Side-chain swaps in a minibinder against bacterial tRNA-specific adenosine deaminase

The starting design was a 64-residue minibinder with an opening loop and two helices, set against a mostly helical face of bacterial tRNA-specific adenosine deaminase. The loop lay along the target's C-terminal helix, while both binder helices reached between that helix and the N-terminal one. All structures and outcomes here reflect a model's predictions, and none was measured in a lab.

Target sequence: MSHEYFMKIAIEEAKKSFLLDEVPVGAVIVKDNKIIAKGHNARETLKNALAHAEIIAIDEACRSLGGWRLLDCTMYVTLEPCPMCAGALVNARIKTLVFGAKDYRSGACGSIYNIANDERLNHRIEVIGGILEDECRVLMQYFFRRKRT

Starting design: SDDEPFGEMTPEDLALFMKLFGEIKQKLIAEIKAGKLSKSEREFREKGIKKFEGLQKEYIASLQ

In the binder's first helix, F17, L20 and F21 covered a nonpolar patch around the target's F18 and L139, with charged pairs along the edges. Each round altered the parent sequence, meaning the best design up to that point.

Round 1 tried D13Y in the first helix, where the aspartate formed a salt bridge with the target's R137 and touched V138. Per the model, binding moved downward relative to the parent sequence. The tyrosine lay against the target's D134 and V138 and hydrogen bonded to R137. A large, mostly nonpolar ring may have been a poor match for this charged edge, and D13 stayed.

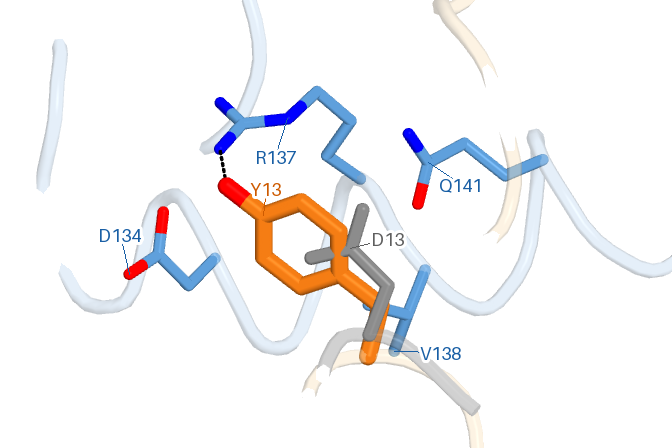
D13Y, with the old side chain in gray, the new one in orange and target residues D134, R137, V138 and Q141 in blue. The close-ups each come from a single predicted structure, whose polar contacts are dashed; the text follows the consensus of the predictions, so the two can differ.

Round 2 combined L16F and F17W in the first helix. L16 had touched the target's D134, E135 and V138, and F17 its F18, V138, L139 and Y142. Introducing the pair sharply decreased predicted affinity, and both were dropped. The model could no longer place the binder reliably. Two larger neighbors may have crowded the interface, though neither could be blamed alone.

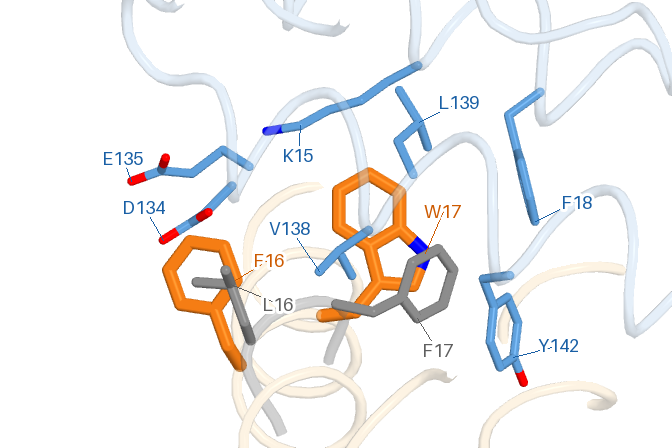
L16F and F17W near target residues F18, D134, E135, V138, L139 and Y142.

Round 3 made the loop swap E4N, replacing a glutamate that paired with the target's R148. The variant was predicted to be better able to bind, and it became the parent sequence. The asparagine rested against the target's Q141 and F144 and hydrogen bonded to the Q141 backbone. Its short, neutral amide probably helped seat the loop along that helix.

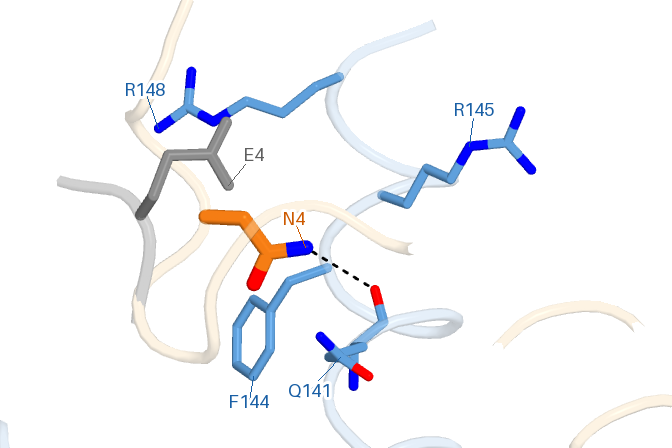
E4N beside target residues Q141, F144, R145 and R148.

Round 4 tested G48S in the second helix, where the glycine only grazed the target's L19. Modelled binding moved downward, so the glycine remained. The serine made fuller contact with L19, while the binder's K51 traded its packing against the target's F18 for a hydrogen bond to that residue's backbone. A hydroxyl may have been unwelcome so close to a leucine.

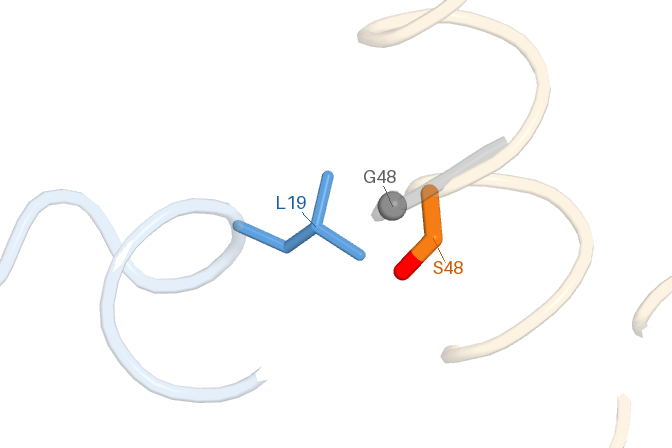
G48S next to the target's L19.

Round 5 introduced D3W at a loop position that had no lasting target contact in the parent sequence. The swap left predicted affinity about unchanged and was not kept. The tryptophan found no stable partner either, so its large surface presumably went unused.

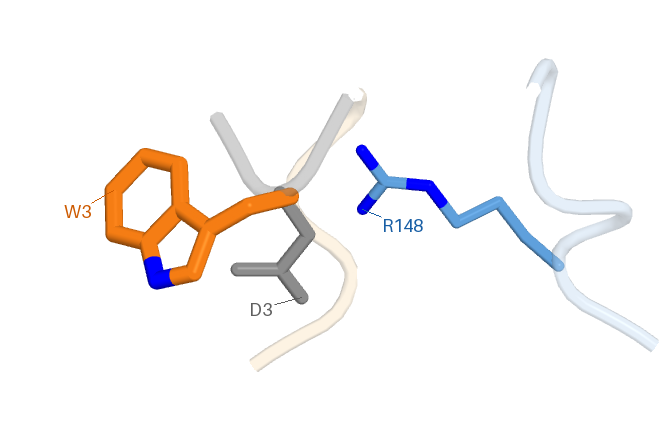
D3W with the target's R148.

Round 6 changed the same unengaged aspartate through D3N. This variant was expected to bind about as well as the parent sequence, which stayed in place. The asparagine also remained free of the target, suggesting that the charge here mattered little.

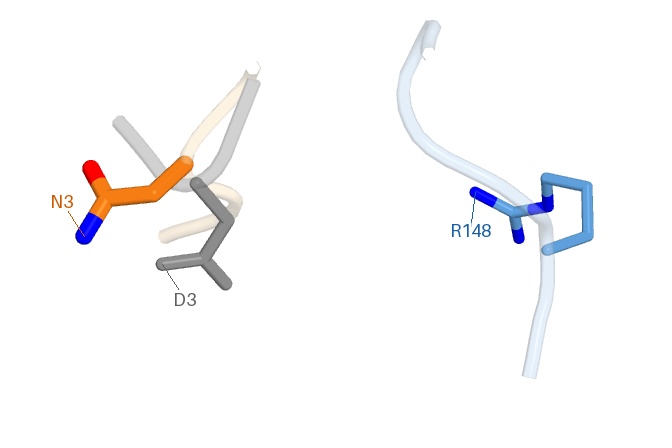
D3N with the target's R148.

Round 7 tried D13I, replacing the aspartate that met the target's R137 and V138. Computed binding moved downward, and the swap was set aside. Isoleucine touched the target's V138 and Q141 but lost the salt bridge, and the binder's M9 and L16 slipped off V138 and E135 respectively. This edge seemed to prefer a more polar side chain.

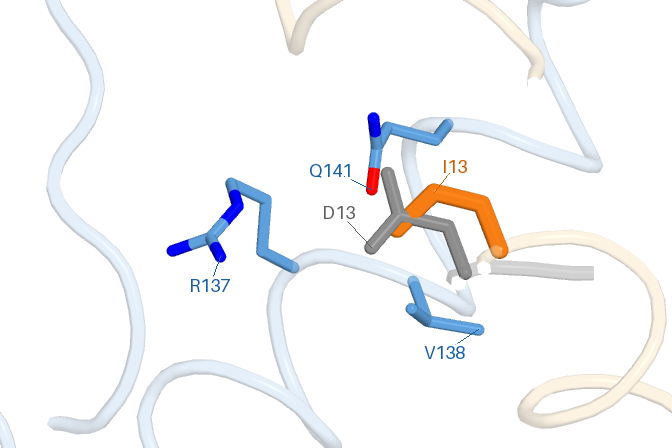
D13I beside target residues R137, V138 and Q141.

Round 8 paired F6V with L16K. In the loop, F6 had nestled among the target's L79, M140, Q141 and F144, while L16 lay against its D134, E135 and V138. Introducing both decreased predicted affinity, and neither was retained. The binder shifted, with V6 meeting the target's R137, M140 and Q141, and K16 pairing with D134 but sitting near the like charge of R137. Hydrogen bonds to the target's Q141 and K15 were lost, which may explain the decline, although the two swaps' effects could not be separated.

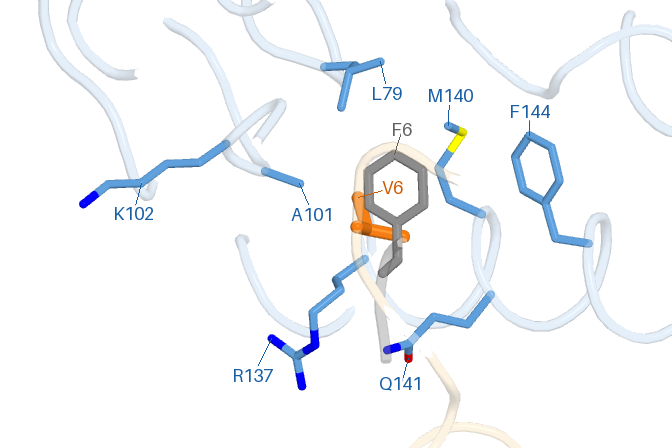
F6V among target residues L79, R137, M140, Q141 and F144.

Round 9 made F52I in the second helix, where the phenylalanine had no consistent contact with the target. The variant was predicted to be far better able to bind, and F52I joined N4 in the parent sequence. The isoleucine settled against the target's L19, as did the binder's F44, while the binder's L20 and I24 gained packing against K15 on the target. The smaller, branched side chain likely let both helices fit more closely to the target's N-terminal helix, even though the binder's E58 lost its hydrogen bond to Y142.

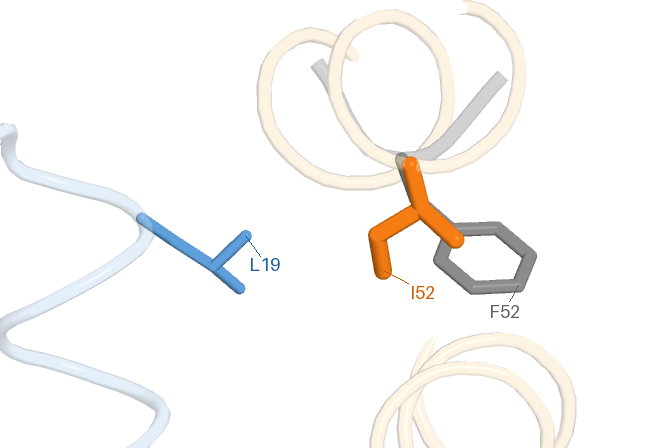
F52I next to the target's L19.

Round 10 tested F17Y alone, adding a hydroxyl to the ring enclosed by the target's F18, V138, L139 and Y142. Per the model, binding moved steeply downward, and F17 stayed. Tyrosine touched the same residues, so its contacts did not explain the drop. One plausible cost was burying a hydroxyl without a hydrogen-bond partner.

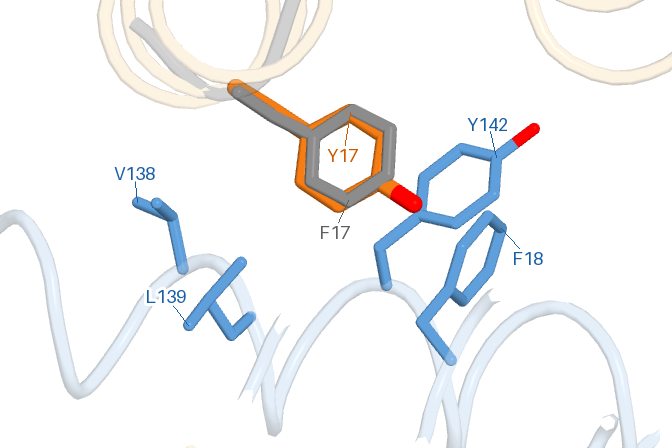
F17Y among target residues F18, V138, L139 and Y142.

Round 11 introduced D13H, again at the aspartate bridging to the target's R137 and touching V138. The swap left modelled affinity essentially unchanged and was not carried forward. Histidine touched the target's V138 and Q141 and hydrogen bonded to the latter. A compact polar ring could apparently stand in for the salt bridge, at least in this parent sequence.

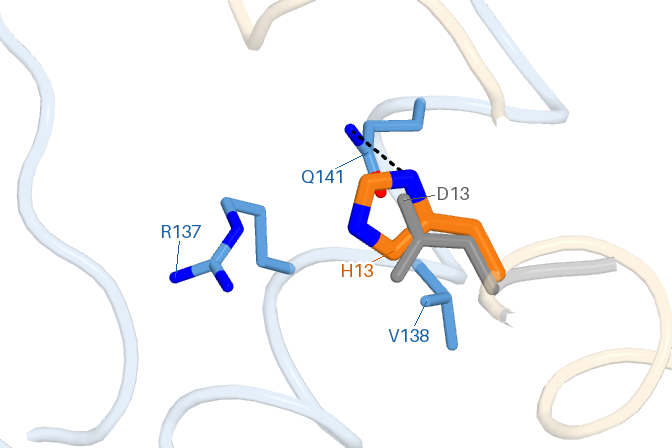
D13H beside target residues R137, V138 and Q141.

Round 12 combined F21M and L28F in the first helix. F21 had contacted the target's K15, F18, L19 and L139, whereas L28 scarcely reached L19. The variant was predicted to be better able to bind, and both swaps entered the parent sequence. M21 kept the target's K15 and F18, and F28 leaned on L19. The binder's E23 also gained a salt bridge to the target's K15, its K27 reached the target's E12, and its L20 regained L139. Moving aromatic bulk along the helix may have improved the fit, but the credit belonged to the pair.

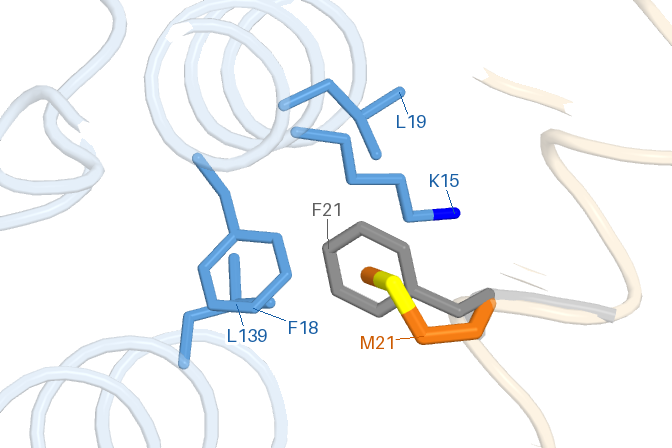
F21M among target residues K15, F18, L19 and L139.

Round 13 tried F6Y on the loop ring that touched the target's L79, M140, Q141 and F144. Computed binding moved neither clearly up nor down, and F6 remained. Tyrosine met the target's R137, M140 and Q141 and kept the hydrogen bond from its own backbone to Q141. This site seemed to have room for a hydroxyl.

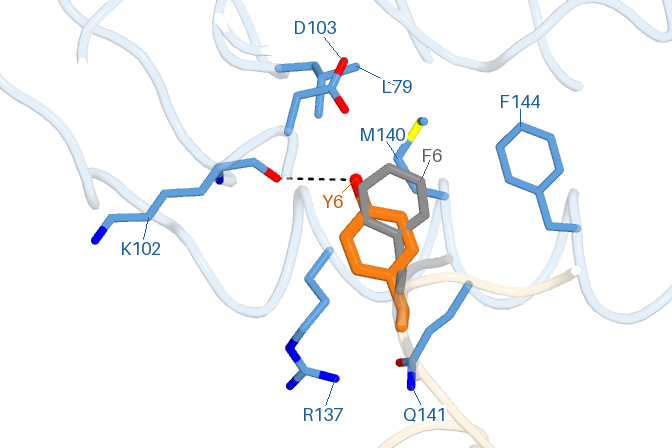
F6Y among target residues L79, R137, M140, Q141 and F144.

Round 14 removed that same ring from its place by the target's L79 and M140 with F6I. Introducing it left predicted affinity about the same, and the parent sequence stood. Isoleucine lay against the target's F144, R145 and R148, and the loop lost hydrogen bonds to Q141. The loop may have had another, comparably favorable way to lie.

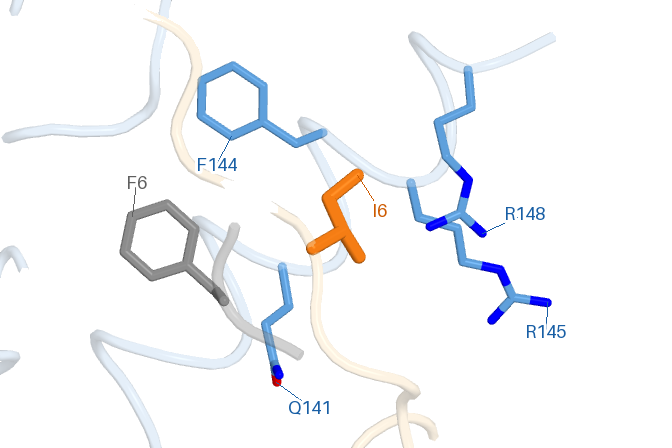
F6I, with the old binder laid onto the new pose, near target residues Q141, F144, R145 and R148.

Round 15 tested E8G at a loop residue whose backbone hydrogen bonded to the target's Q141. The variant was expected to be about as able to bind, and it was not adopted. Glycine made the same bond, so the glutamate side chain probably contributed little.

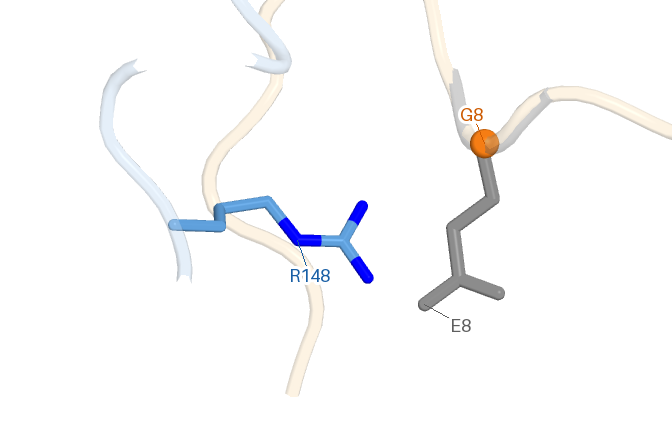
E8G with the target's R148.

Round 16 made P5Q, where the loop proline rested on the target's R105 and F144. Per the model, binding held roughly level, and P5 stayed. Glutamine hydrogen bonded to the target's D103 and the backbone of Y104 and R105. Meanwhile the binder's N4 lost its bond to Q141 and its F6 left L79 and F144, so gains and losses may have cancelled.

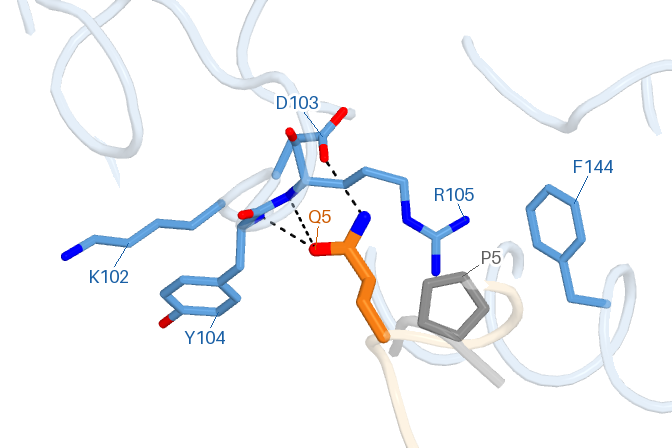
P5Q near target residues D103, Y104, R105 and F144.

Round 17 introduced F17R at the ring seated among the target's F18, V138, L139 and Y142. The swap greatly decreased predicted affinity and was discarded. The binder took a different pose, with the arginine touching the target's L19 and hydrogen bonding to its backbone. The nonpolar patch probably could not accommodate a buried charge.

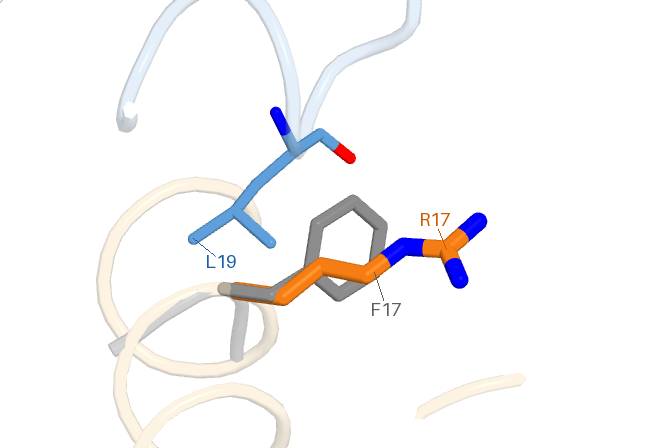
F17R, with the old binder laid onto the new pose, next to the target's L19.

Round 18 reversed a charge in the second helix with K51E. The lysine had touched the target's L19, bonded to its F18 backbone and paired with D21, while sitting near the positive R146. The variant was predicted to bind about as well, and K51 remained. Glutamate kept the L19 contact and paired with R146 instead, apparently an even exchange of salt bridges.

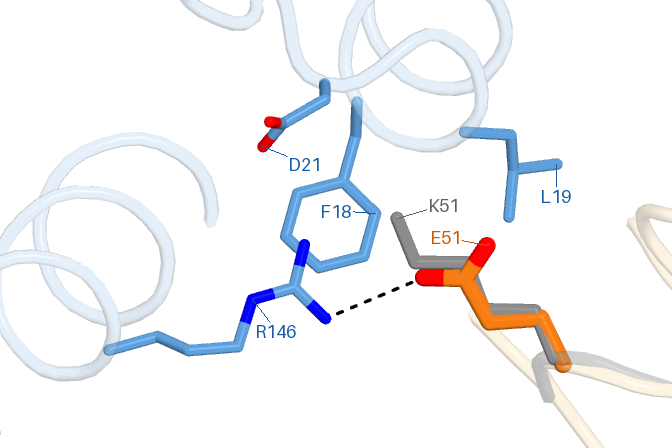
K51E among target residues F18, L19, D21 and R146.

Round 19 tried M21I, where the methionine touched the target's K15 and F18. Modelled binding moved neither up nor down to any clear degree, and M21 was retained. Isoleucine held no persistent target contact, suggesting that this position carried little of the interface in this parent sequence.

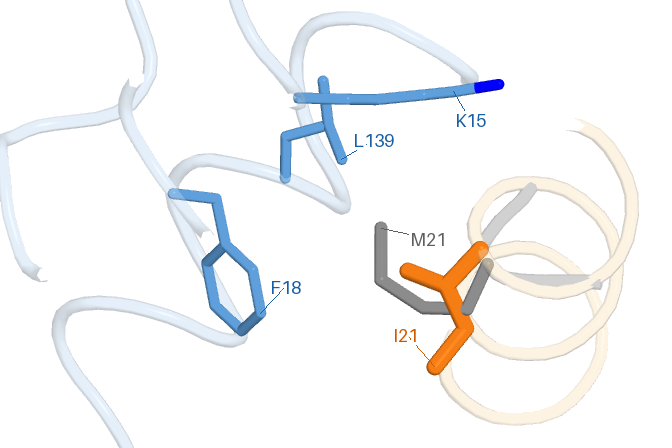
M21I near target residues K15, F18 and L139.

The best design overall was the one from round 12, carrying E4N, F21M, L28F and F52I. It was predicted to bind far better than the starting design, and the model was confident in its interface.

Final design: SDDNPFGEMTPEDLALFMKLMGEIKQKFIAEIKAGKLSKSEREFREKGIKKIEGLQKEYIASLQ

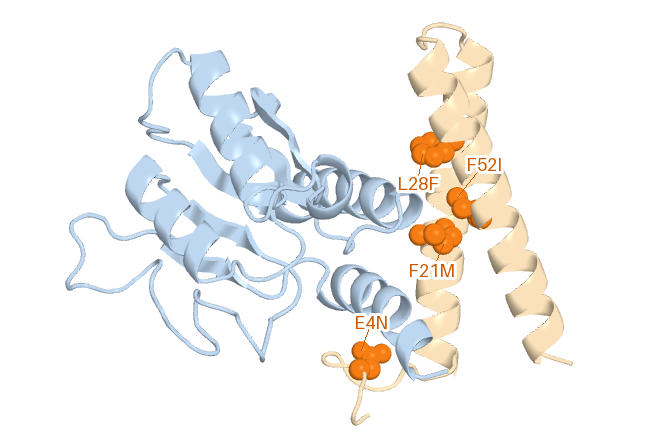
The whole final complex, with the target in pale blue, the binder in pale orange and the side chains that differ from the start as orange spheres.

Against this target, the predictions favored phenylalanine at binder position 17 above all, seated among the target's F18, V138, L139 and Y142. They also favored nonpolar cover for the target's L19, with isoleucine at binder position 52, glycine over serine at 48, and phenylalanine at 28 together with a slimmer methionine or isoleucine at 21. Along the target's C-terminal helix, they preferred compact polar residues on the binder: asparagine at 4 and aspartate or histidine at 13. Binder positions 3, 5, 6, 8 and 51 tolerated the single swaps tried, without predicted gain. The changes to avoid, by these predictions, were a hydroxyl or positive charge at 17, tyrosine or isoleucine at 13, and the combinations L16F with F17W and F6V with L16K.